# Nanobody variants against a bacterial nicotinamidase

The nanobody covers a patch of loops on a bacterial nicotinamidase, where nonpolar side chains lie among charged groups and exposed backbone. All structures and effects described here come from computation, and none rests on a binding measurement.

Target sequence: MDSLVIVDCQYDFIDGSLACSGSHEAVAYLINFINRHEMEVLYTSDWHSPANRSFKVNGGIWPIHCVAGEKGSALDRHFFADIIDVKNRPNEENIFHKGMDDIVEEYSAFHGINKKGIPLGTMVTDHVYVGGIASEYCVKETVFELLKAGHKVTLLVKGLGYVDYNGHLVAIDAMKKLGVEILE

Starting nanobody: EVQLVESGGRLVRTGGSLRLSCAASGRTFSDLHFGWFRQAPGKEREVVAAISSSSGITRHADFVKGRFTISRDNAKNTVYLQMNSLKPEDTAVYYCAADYVGGGGDGTVYWGQGTQVTVSS

Structure prediction before any mutation:
Amino acid sequence: MDSLVIVDCQYDFIDGSLACSGSHEAVAYLINFINRHEMEVLYTSDWHSPANRSFKVNGGIWPIHCVAGEKGSALDRHFFADIIDVKNRPNEENIFHKGMDDIVEEYSAFHGINKKGIPLGTMVTDHVYVGGIASEYCVKETVFELLKAGHKVTLLVKGLGYVDYNGHLVAIDAMKKLGVEILE
Amino acid sequence: EVQLVESGGRLVRTGGSLRLSCAASGRTFSDLHFGWFRQAPGKEREVVAAISSSSGITRHADFVKGRFTISRDNAKNTVYLQMNSLKPEDTAVYYCAADYVGGGGDGTVYWGQGTQVTVSS
């Protein structure tokens, strides 16, 4: 059985403060993919304090986003409602939080931790499918860490949201050149 | 557009207390994320505390170690910084800053003019 990593499908990246292109379609595709394939599903989430240095107000480059406990930090409700196999719906064991250190820019979800403190990188299978938001940032960096750890990665292109279309294409090409299987 | 006006900065003795206020106008207050920042002469501006827009979630810098408390009063369109157990190293110009938490913003951060806090021994 393979695993599927759903990167940062949170409201702030879908239609909130840092809304990304194609995010609604990506979420719908990923839910359908989960319901049609037998996989272990793992979710990642940006989980920032209000003082996180990634925010422009705090000296970073991003709008305020994914403040822990705010609506914008929540995973899209359809992952809870529309996944047939209940064990693959988001829960305390399969949600991995990242970006909790205010002074570290943490795009990759590889070292993200669940409520028990278990890193995502220790929970994935040998072959990992990846989708989510955003293809040129958190998705790309997560894929790079998975490859460095020796995993086979398949990228679900229809399951990607992005900040900039050209950046999205560049990111896909970069991942393909490193041996990622592209599933269109 | 948002306008921020800080007040309450003054000279206080070591161990004293002071409350700073930041009055906001020009935009719906509840949509704004706020921070308090400080800048001592010759130093970079640093974050002191931040408070989120909708839930009022707070974070304070480690160097204030529970001595400072950020809060907001949505009815008065005002953000506060309660400063207790003041030390000479807390001497700085304190700035209030706000950012809009709506989608599609251009990343404009609104700053107040600053208010001077001086802590004497």

Residues are numbered sequentially along each chain, not by an antibody scheme. Every replacement is in the binder, and each design is built on and compared with the baseline, the best design so far.

## CDR3 and CDR2 at the target loops

The first design changes Val109 to Ala in CDR3, where the valine rests against target Lys56 and Val57. The replacement is predicted to be strongly deleterious. No reliable pose emerges, but alanine is probably too short to maintain that packing.

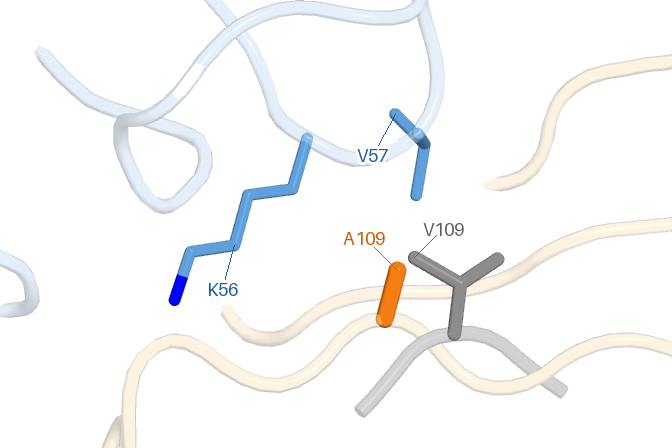
Val109 to Ala, with the old side chain in gray, the new one in orange and target Lys56 and Val57 in blue. Only one of the repeated predictions is pictured each time, with dashes for its possible hydrogen bonds; a bond that most other predictions lack is treated as absent in the text.

In CDR2, Ser54 to Thr is paired with Arg59 to Trp. The serine hydrogen-bonds to target Glu70, while the arginine lies along target Ser49, Pro50 and Ala51 and forms a salt bridge with Asp102. The pair is predicted to diminish binding, and its placement is uncertain. Losing the salt bridge may contribute, though neither replacement is tested alone.

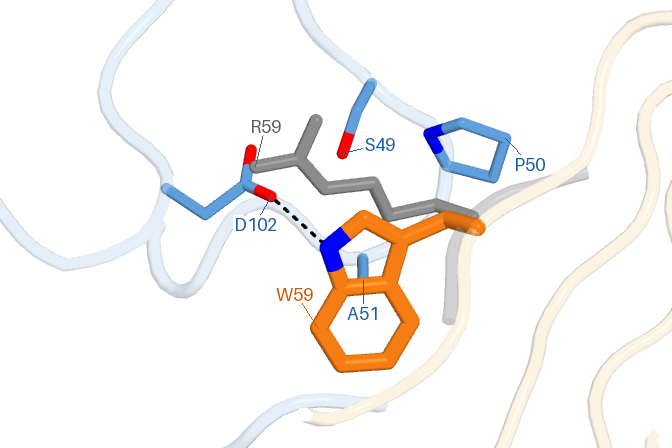
Arg59 to Trp beside target Ser49, Pro50, Ala51 and Asp102.

Ser52 to Phe replaces a residue that both touches and hydrogen-bonds to target Glu70. This design is predicted to bind much more weakly and has no dependable pose. The ring cannot supply the hydrogen bond and may crowd the site.

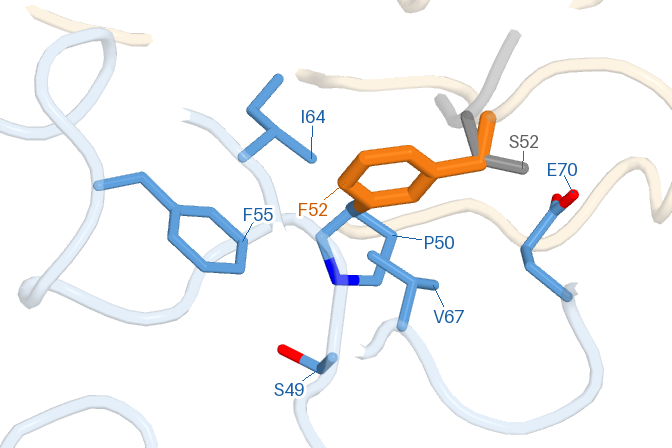
Ser52 to Phe among target Pro50, Phe55, Ile64, Val67 and Glu70.

Thr58 to Trp in CDR2 and Ala97 to Val in CDR3 enlarge residues that only graze target Pro50 and Val57, respectively. Together they are predicted to destabilize the complex severely. The pose is unresolved, and such light contacts do not explain the loss.

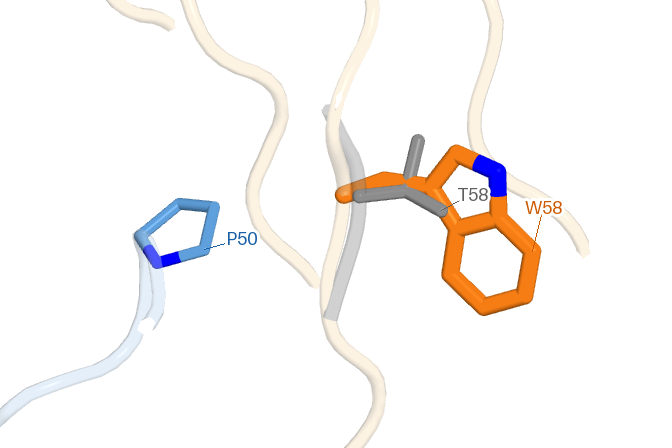
Thr58 to Trp near target Pro50, overlaid on the baseline pose.

Asp99 to Glu lengthens a CDR3 side chain that sits against target Val57 and Ile64. The replacement is predicted to boost binding greatly and is carried forward. Glu99 keeps both contacts and hydrogen-bonds to the backbone of both residues, probably because the extra methylene brings its carboxylate within reach of their amide groups. Elsewhere, binder His33 gains contact with target Phe55, and binder Ser54 now bonds to target Glu70 through its backbone instead of its side chain.

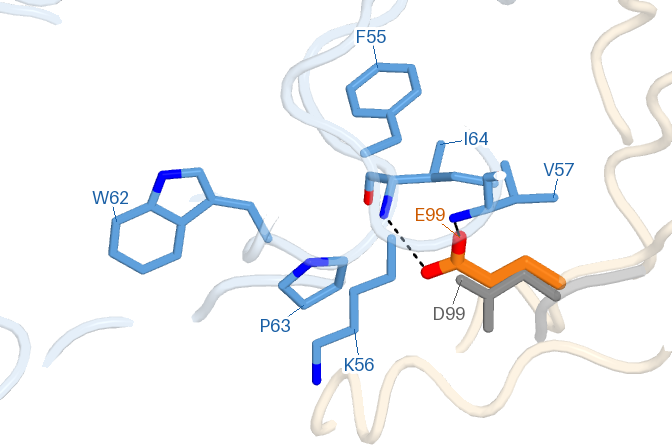
Asp99 to Glu amid target Phe55, Val57, Pro63 and Ile64.

The next design combines Ser55 to Pro in CDR2 with Val109 to Leu. The serine backbone hydrogen-bonds to target Glu70, and the valine contacts target Lys56 and Val57. The combination is predicted to be highly deleterious, with no clear binding geometry. Proline lacks the amide hydrogen for that bond and leucine may fit poorly, so either could be responsible.

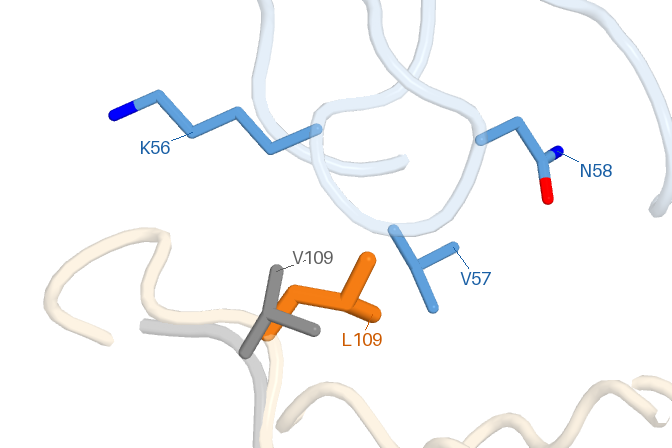
Val109 to Leu on the baseline pose, with target Lys56, Val57 and Asn58.

## CDR2 around target Glu70 and Asp102

Ser55 to Arg accompanies Arg59 to Tyr. The serine bonds to target Glu70, while Arg59 covers target Ser49 through Ala51 and pairs with Asp102. This design is predicted to bind far more weakly. Arg55 keeps the backbone bond, adds one to the target Gly69 backbone and touches Glu70 and Lys71. Tyr59 retains target Pro50 and Ala51 but loses Ser49 and the salt bridge. That loss plausibly outweighs the gains, although other contacts also shift.

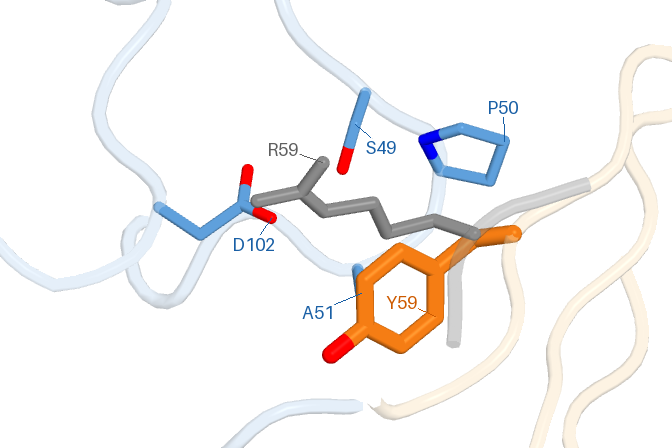
Arg59 to Tyr facing target Ser49, Pro50, Ala51 and Asp102.

Ser53 to Asn and Ser54 to Lys alter one residue that brushes target Glu70 and another whose backbone bonds to it. The pair is predicted to be neutral and is not retained. Both contacts persist, suggesting that they depend little on these side chains.

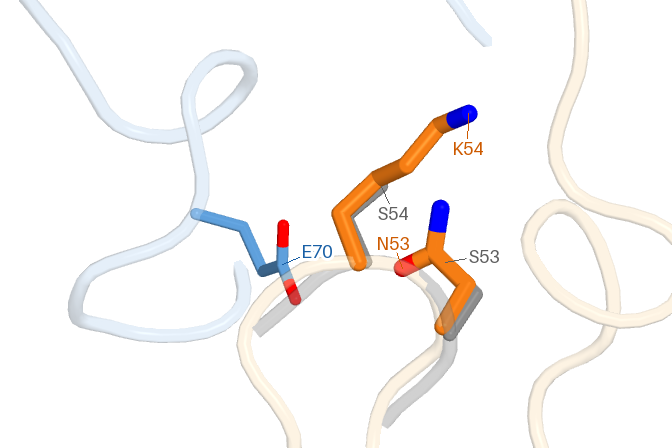
Ser53 to Asn and Ser54 to Lys near target Glu70.

## The CDR3 glycines and the CDR2 face

Gly105 to Ala adds a methyl group where the CDR3 backbone hydrogen-bonds to that of target Ser17. The replacement is predicted to destabilize the complex. Ala105 makes no persistent contact, and binder His33 loses target Phe55, although binder Phe37 gains target Asn58. Reaching Ser17 may require a backbone conformation that favors glycine.

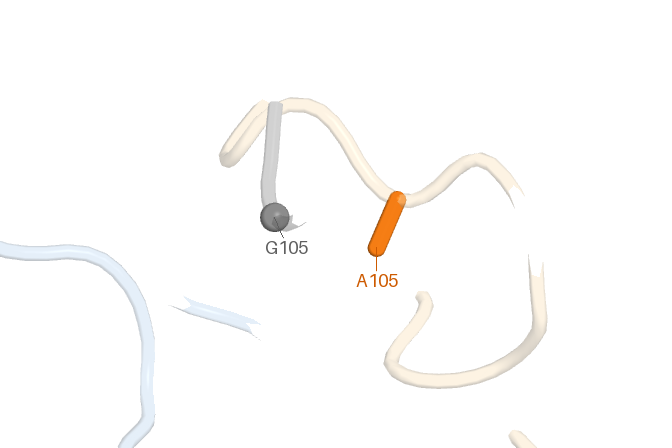
Gly105 to Ala, with the baseline binder overlaid on the new pose and no target residue near enough to draw.

Ser52 to Leu comes with Ile57 to Val. The serine bonds to target Glu70, and the isoleucine lies against target Pro50, Gly69 and Glu70. These replacements are predicted to diminish binding sharply, leaving the pose uncertain. The missing hydroxyl, reduced packing at position 57, or both could account for this.

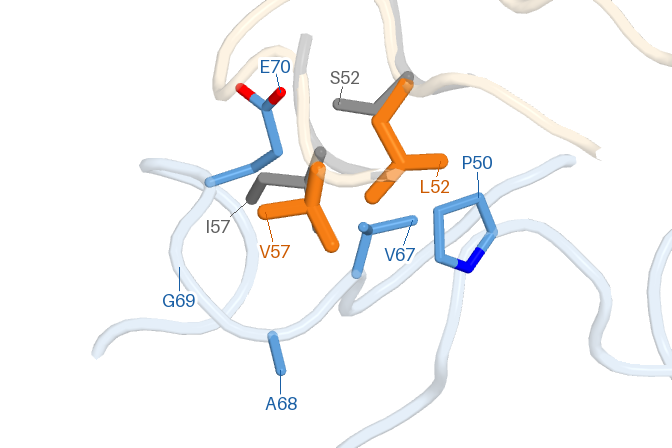
Ser52 to Leu and Ile57 to Val on the baseline pose, near target Pro50, Gly69 and Glu70.

Ala50 to Tyr puts a ring where a CDR2 methyl group meets target Pro50 and Ala51. The effect is predicted to be severely deleterious. The binder cannot be placed reliably, perhaps because this close contact leaves no room for tyrosine.

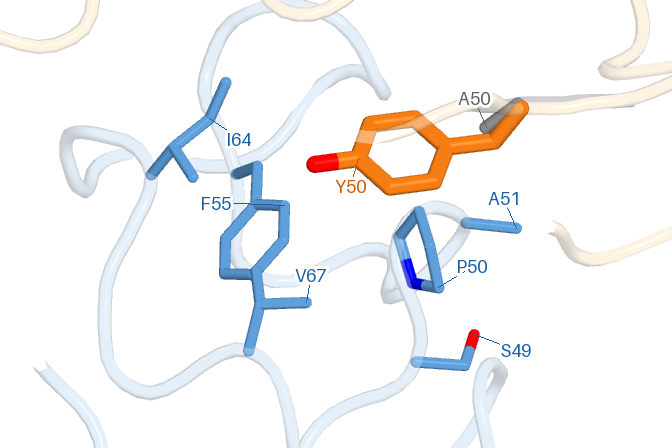
Ala50 to Tyr on the baseline pose, among target Pro50, Ala51, Phe55 and Ile64.

Gly105 to Pro again replaces the glycine bonded to target Ser17. It is predicted to destabilize the complex greatly. The proline backbone bonds to target Lys56 instead, while binder Ser52 and Ser54 each lose a contact with target Glu70. As with alanine, the Ser17 bond disappears, consistent with a need for glycine's flexibility.

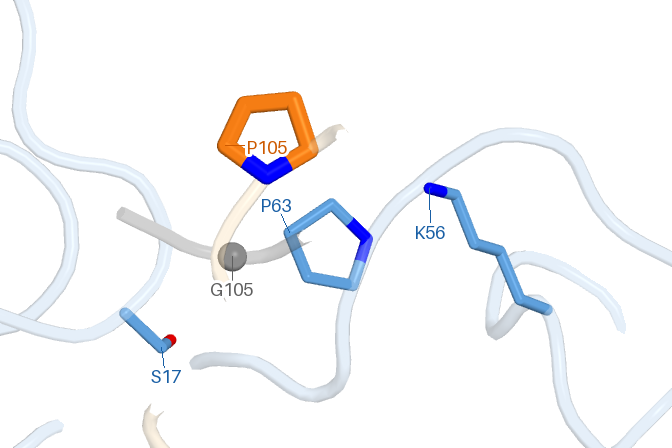
Gly105 to Pro near target Ser17, Lys56 and Pro63, with the baseline binder overlaid on the new pose.

Gly102 to Gln and Gly103 to Lys add side chains at positions that skim target Ser17 and Gly16, respectively. The design is predicted to bind more tightly and becomes the baseline. Gln102 remains peripheral, Lys103 lies against target Asp15, and binder Ser54 loses its backbone bond to target Glu70. A positive charge near the aspartate may help, but the two replacements cannot be credited separately.

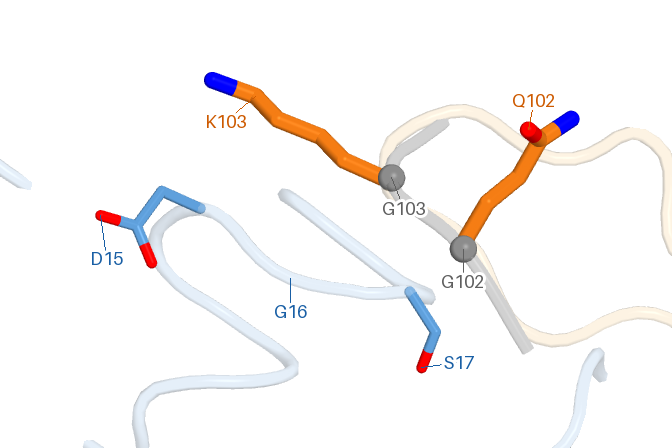
Gly102 to Gln and Gly103 to Lys beside target Asp15, Gly16 and Ser17.

Ser52 to Glu exchanges the hydroxyl that bonds to target Glu70 for a longer, acidic group. This is predicted to diminish binding drastically, and no trustworthy pose results. Charge repulsion is plausible, but all three replacements here add bulk and remove the hydroxyl, suggesting a shared cause.

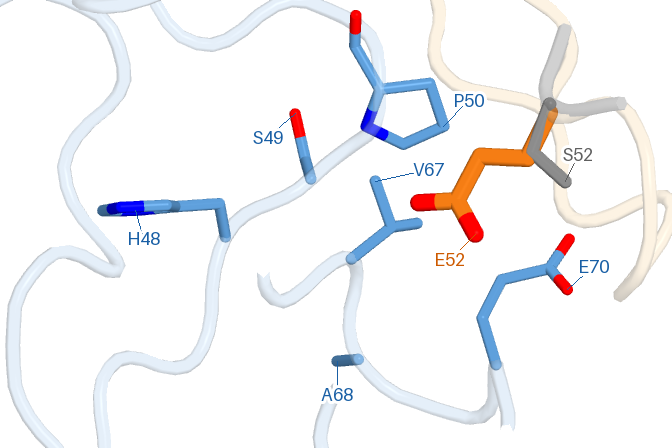
Ser52 to Glu on the baseline pose, near target Pro50, Val67 and Glu70.

Ser55 to Lys replaces a serine that, in this baseline, bonds to target Glu70 through both backbone and side chain. The replacement is predicted to be beneficial and is kept. Lys55 preserves the backbone bond, lies along target Glu70 and hydrogen-bonds to the Gly69 backbone. A long, positive side chain probably suits this acidic spot. Arg55 makes similar contacts, which suggests, without proving, that Tyr59 is the liability in that earlier pair.

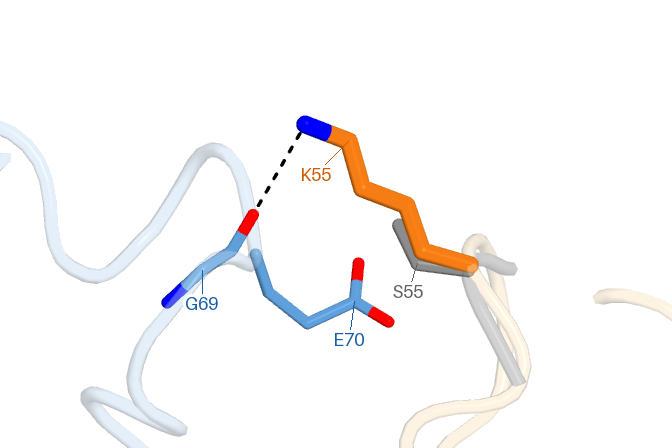
Ser55 to Lys next to target Gly69 and Glu70.

## The whole interface

The best design carries Ser55 to Lys, Asp99 to Glu, Gly102 to Gln and Gly103 to Lys. Its interface is modelled with confidence, and it is predicted to bind far more tightly than the starting nanobody.

Final sequence: EVQLVESGGRLVRTGGSLRLSCAASGRTFSDLHFGWFRQAPGKEREVVAAISSSKGITRHADFVKGRFTISRDNAKNTVYLQMNSLKPEDTAVYYCAAEYVQKGGDGTVYWGQGTQVTVSS

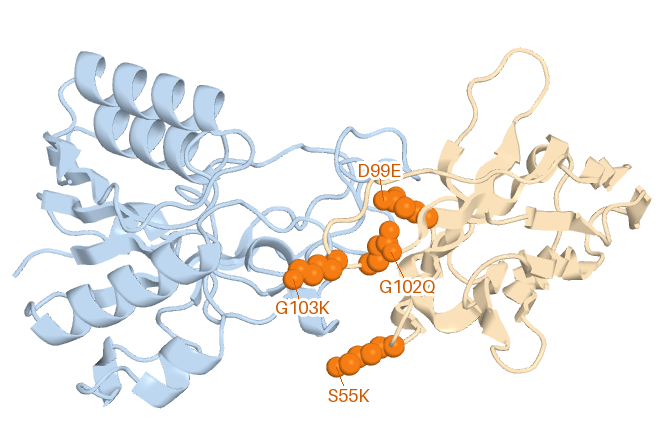
The final complex, with the target in pale blue, the binder in pale orange and side chains that differ from the start as orange spheres.

In CDR3, the predictions favor glutamate at position 99 to reach the backbone of target Val57 and Ile64, valine at 109 against Lys56 and Val57, and glycine at 105 beside Ser17. Binder Gln102 and Lys103 are favored as a pair, with the lysine at target Asp15.

In CDR2, they favor a small alanine at 50 against target Pro50, and serine at 52 and lysine at 55 around target Glu70. Paired replacements also support keeping isoleucine at 57 for packing and arginine at 59 opposite target Asp102, while positions 53 and 54 tolerate some change. The predictions argue against bulk at 50 or 52, shortening Val109, stiffening position 105 and, less directly, proline at 55 or an aromatic ring in place of Arg59.